The binder, a 125-residue nanobody, covered a largely helical surface of a TetR-family transcriptional regulator from Ilyobacter, where acidic and basic side chains lay alongside exposed tyrosines. All structures and changes in binding described here were predicted, and none was measured.

Target sequence: METVENGVKRDLIVEAARKTFVDKGYTATTIEDISRSGNISKGTFYNYFKSKEEIFVHILNLDVRERREKFEKILNLDLSLKKKYRYICREYLKDCFEAPDMSLYRLKVLFSNNLKDSEEIKALKYNLCYTSTQYFEKLFEMHKDELHESMQEKIKLSARGLSNHLRIFIYTFLTGEEYFGETKLKSNDELRKNIKMFKLDEITDLMEQVTIGGFLK

Starting nanobody: QVQLVESGGGSVQAGGSLRLSCAASGRTISDYPVAWFRQAPGKERENVAVIAPDGDPLYYAESVKGRFTISRDNAKNTVYLQMNSLKPEDTAVYYCAANKNPYFVSLYARDYDYWGQGTQVTVSS

Residues are numbered sequentially along each chain, without an antibody numbering scheme. In the starting design, which was the first running best, CDR2 lay against the target's E119 and Y126. CDR3 supplied the rest of the interface, reaching from the target's R10 across the N61–R68 stretch to the E119–Y130 stretch.

Introduced into the running best, Y108P impaired predicted binding and was dropped. Y108, in CDR3, had hydrogen-bonded to the target's E120, whereas the mutant could not be placed reliably on the target. Proline has no hydroxyl to offer a carboxylate and also restricts the backbone, so either the lost bond or a distorted loop may have been responsible.

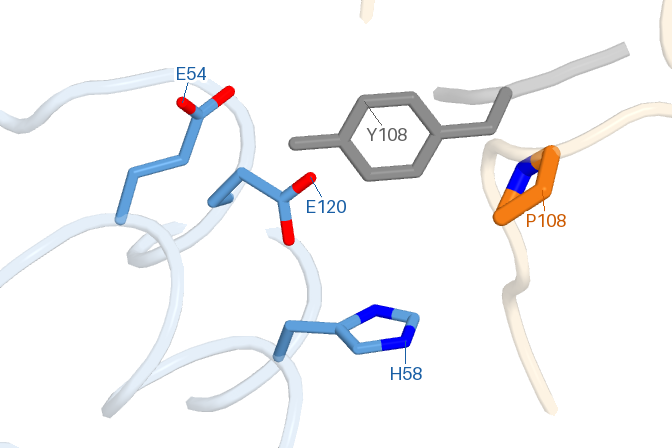
Y108P is shown with the old side chain in gray, the new one in orange and the target's E54, H58 and E120 in blue. These views use one predicted model apiece and draw its polar contacts as dashes; the text counts only contacts that most of the models share.

The D54G/F104I mutant was expected to bind less tightly than the running best and was set aside. D54, in CDR2, had no steady contact with the target, but F104, in CDR3, had nestled among the target's N61, V64, R65, R68 and N127. No dependable binding geometry emerged for the mutant. Isoleucine may have filled that site less well than a flat ring, although the glycine could also have contributed.

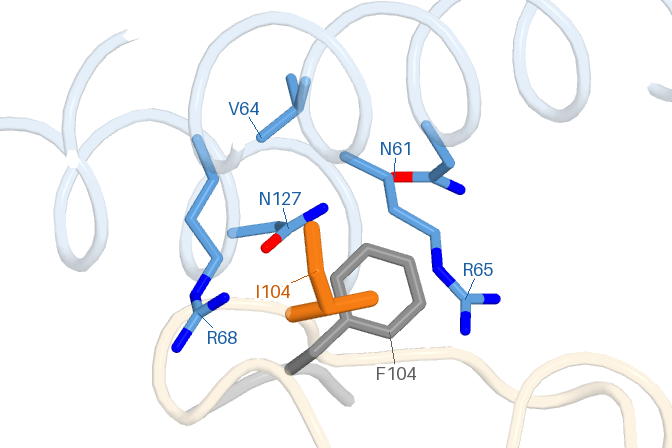
F104I is shown with the target's N61, V64, R65, R68 and N127.

With Y59N, modelled binding fell relative to the running best, and the mutation was discarded. The CDR2 tyrosine had rested against the target's E119, and with asparagine the position of the nanobody became uncertain. A short, polar side chain probably offered too little surface to the hydrocarbon portion of that glutamate.

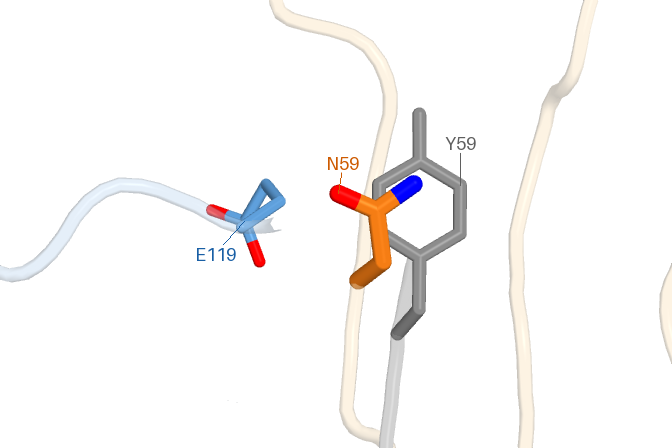
Y59N is shown beside the target's E119.

D54L together with D111W gave a probably worse binder in the prediction, and neither was kept. Binder D54 had no stable contact to lose, while D111, in CDR3, had formed a salt bridge with the target's R65. The mutant yielded no trustworthy complex. Replacing that charge with a bulky indole was a plausible cause, but its effect was not separated from that of the leucine.

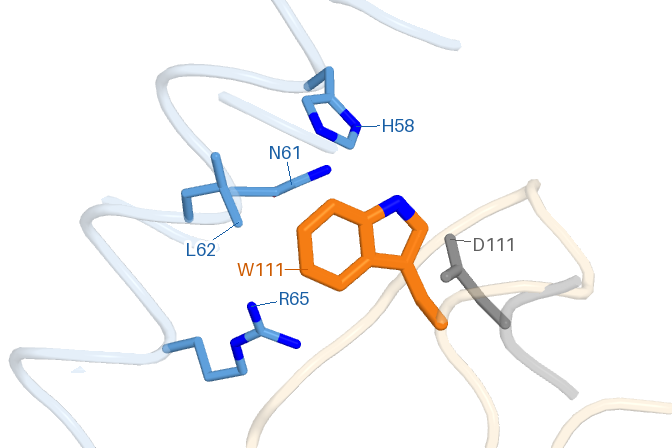
D111W is shown with the target's H58, N61, L62 and R65.

The CDR2 mutations P53M and Y59I boosted predicted binding and became part of the running best. M53, like the proline, only grazed the target's Y126. I59 kept the contact with the target's E119 and added A123, a small nonpolar neighbour suited to a branched aliphatic side chain. The nanobody also shifted: its Y60 backbone hydrogen-bonded to E119, and its N101 met the target's R68. Binder R110 moved away from the like-charged target R10, though binder K65 approached target K122. This mutant alone could not assign the gain to either mutation.

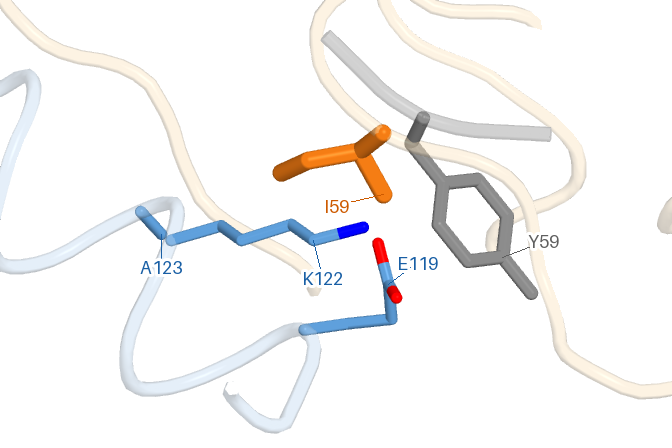
Y59I is shown with the target's E119, K122 and A123.

The N101E/D111S mutant was expected to bind more tightly than the running best and replaced it. Both positions lay in CDR3. N101 had leaned on the target's R68, whereas E101 formed a salt bridge with the target's R65. Position 111 gave up its own salt bridge to R65 but held that residue through a backbone hydrogen bond, and binder N99 gained a hydrogen bond to it too. The arginine thus kept an acidic partner within a rearranged polar network, which may have outweighed the return of binder R110 to the vicinity of target R10.

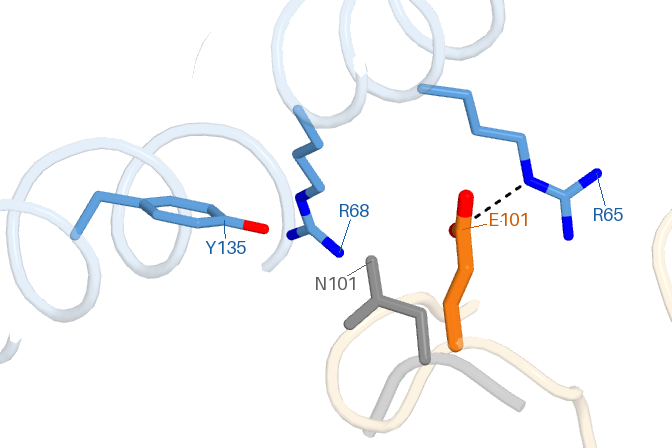
N101E is shown with the target's R65, R68 and Y135.

After the reversion I59Y, modelled binding declined, so the running best kept isoleucine. The tyrosine still touched the target's E119 but no longer A123. Elsewhere, binder M53 gained contact with target Y130 and the P102 backbone bonded to target R68, while the P33 contact with target Y126 and the N99 bond to target R65 were lost. This single mutation showed that isoleucine was favored in this background, perhaps because it reached A123.

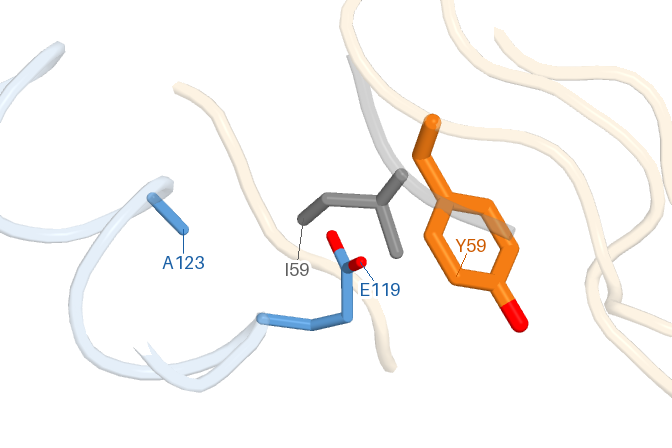
I59Y is shown with the target's E119 and A123.

S111E was predicted to be a better binder and was carried forward. Serine had held the target's R65 through a backbone hydrogen bond, and glutamate formed a salt bridge with it, joining binder E101. Additional negative charge beside the arginine probably explained the gain, which came despite the loss of the N99 bond to R65 and of a salt bridge between binder R110 and target D11.

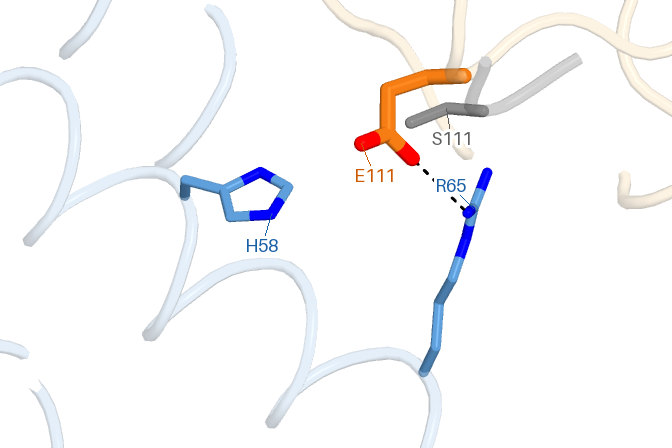
S111E is shown with the target's H58 and R65.

Placed in CDR3 of the running best, L107T and R110Y weakened predicted binding and were not retained. L107 had lain across the target's E119 and E120, but threonine reached only E119. R110 had sat against the like-charged target R10; tyrosine kept that contact without the repulsion, touched the target's H58 and hydrogen-bonded to its E54. Binder E111 also bonded to H58, and binder R45 met target M1. However, binder Y108 lost its hydrogen bonds to E54 and E120, and the Y60 backbone lost its bond to E119. Those losses may have outweighed the gains, although neither mutation was tested alone.

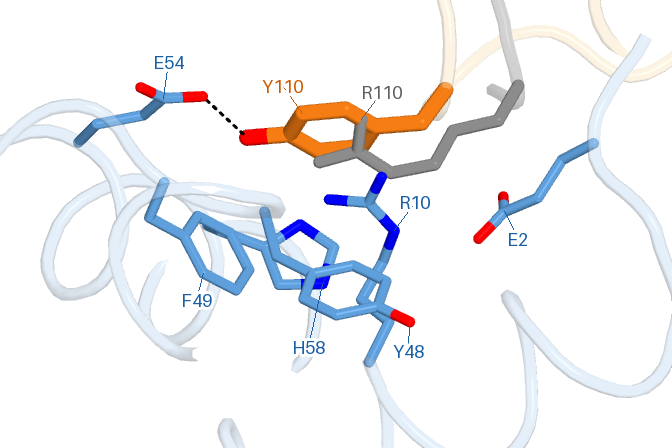
R110Y is shown with the target's R10, F49, E54 and H58.

The M53P mutant, which restored the original CDR2 residue, was expected to bind more tightly and became the running best. Both side chains merely brushed the target's Y126, and the only other change was a lost contact between binder Y103 and target Q134. The contacts therefore did not explain the gain, though proline may have steadied the loop. The result suggested that methionine had not driven the earlier P53M/Y59I improvement.

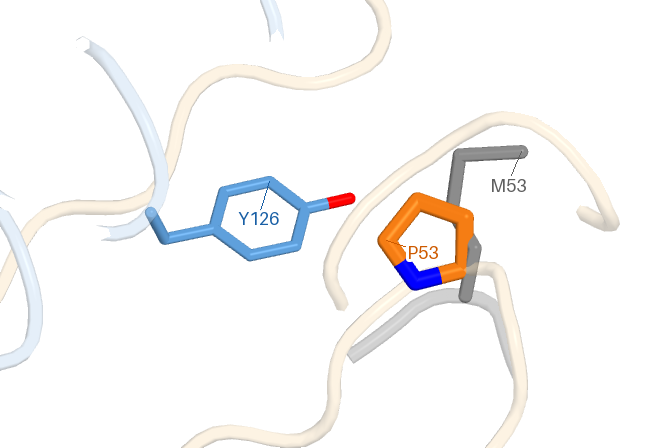
M53P is shown beside the target's Y126.

With Y103I, modelled binding dropped sharply, and the tyrosine stayed. This CDR3 residue had hydrogen-bonded through its backbone to the target's R68 and lain against the target's Y130. Isoleucine preserved both interactions and even added Y126, so the contacts alone did not account for the large loss. An aromatic ring may have fitted against Y130 better, or a β-branched residue may have strained the loop.

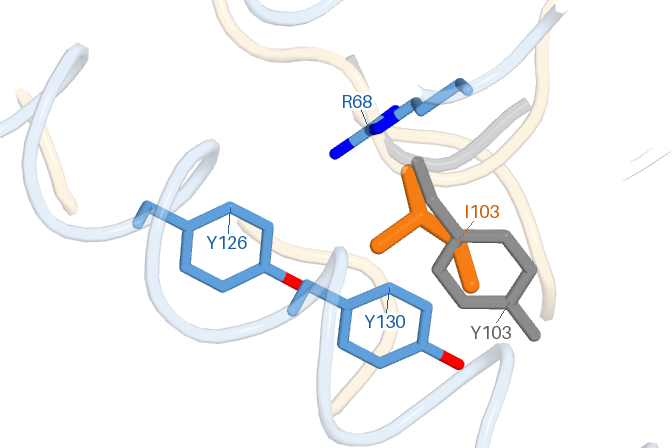
Y103I is shown with the target's R68, Y126 and Y130.

F104D was predicted to be a far worse binder and was rejected. The phenylalanine had sat among the target's N61, V64, R65 and N127, and the aspartate mutant had no well-defined placement on the target. Despite the nearby arginines, this site appeared to need a large nonpolar surface, and a short carboxylate would be costly to bury beside V64. That reading also fitted the earlier result for D54G/F104I.

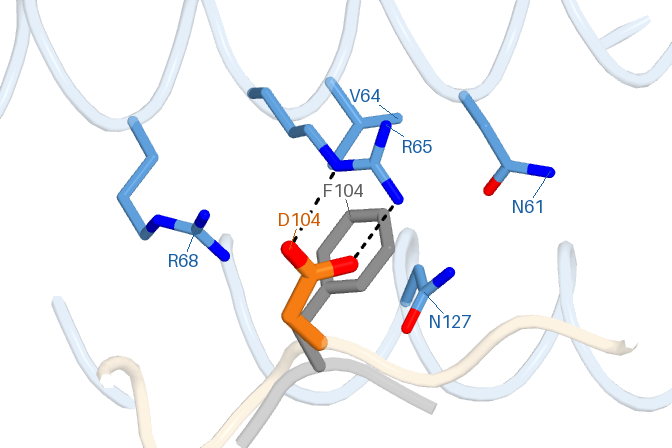
F104D is shown with the target's N61, V64, R65, R68 and N127.

Combined in the running best, I59Y and V105Y strengthened predicted binding, and both were kept. Y59 again retained the target's E119 and gave up A123. In CDR3, V105 had touched the target's A123 and Y126 and bonded through its backbone to N127; tyrosine preserved all of this and added a hydrogen bond to the A123 backbone. Binder P33 and Y103 gained contact with Y126 as A52 lost it, and N99 bonded to target R65 again. Binder K65 lost both a salt bridge with E119 and its proximity to target K122. Since I59Y alone had been unfavorable, V105Y was the likelier source of the gain, although the background had changed in between.

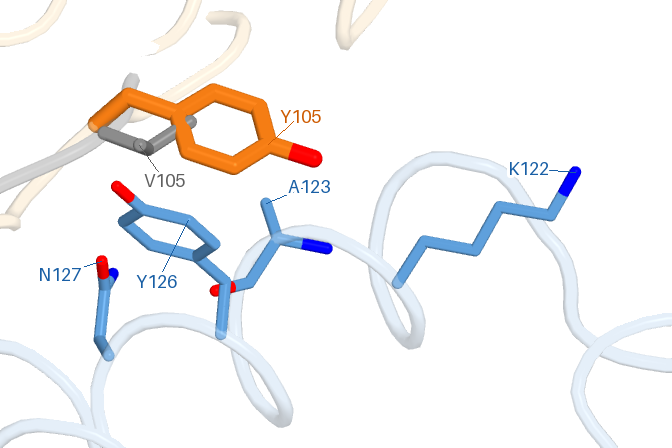
V105Y is shown with the target's K122, A123, Y126 and N127.

The Y32N/R110Y mutant was expected to bind more tightly than the running best and took its place. Position 32, in CDR1, made no steady target contact with either residue. R110 had by then been lying against the target's F49 and forming a salt bridge with its E54. Tyrosine kept F49, hydrogen-bonded to E54 and added contacts with the target's R10 and H58. A neutral ring with a hydroxyl plausibly suited this patch of mixed charge. The contrast with L107T/R110Y cast suspicion on the threonine, but the backgrounds differed, and an indirect effect of Y32N could not be excluded.

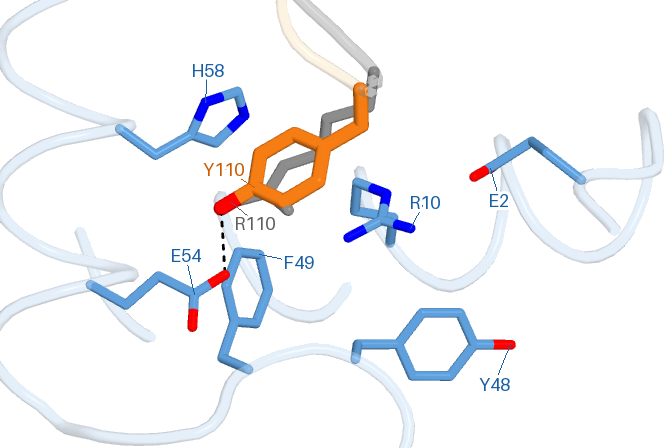
R110Y is shown with the target's R10, F49, E54 and H58.

That mutant was the best design overall, with a confidently modelled interface and far better predicted binding than the start. It carried Y32N, N101E, V105Y, R110Y and D111E, while positions 53 and 59 had returned to their original residues.

Final nanobody: QVQLVESGGGSVQAGGSLRLSCAASGRTISDNPVAWFRQAPGKERENVAVIAPDGDPLYYAESVKGRFTISRDNAKNTVYLQMNSLKPEDTAVYYCAANKEPYFYSLYAYEYDYWGQGTQVTVSS

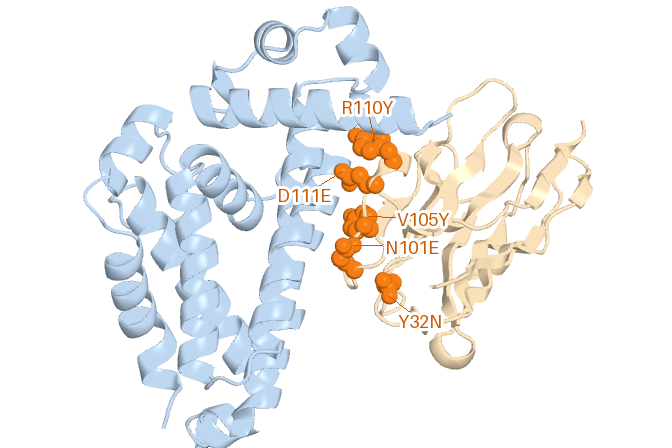
The final complex is shown with the target in pale blue, the binder in pale orange and the side chains that differ from the start as orange spheres.

Overall, the predictions favored an aromatic-rich CDR3: F104 in the site around the target's V64, Y103 against its Y130, Y105 along its A123 and Y126, and Y110 between its R10, F49, E54 and H58. They also favored acidic residues around the target's R65. In the final model, binder E101 and D113 formed salt bridges with it, while E111 held it through the backbone and hydrogen-bonded to the target's H58 and N61. Near the target's E119 and E120, the favored designs kept L107, a hydrogen-bonding Y108 and a sizeable residue at 59, either isoleucine or tyrosine depending on context. The clearest mutations to avoid were isoleucine at 103 and aspartate at 104, followed by proline at 108, asparagine at 59 and, less certainly because they were tested only in pairs, isoleucine at 104, threonine at 107 and tryptophan at 111.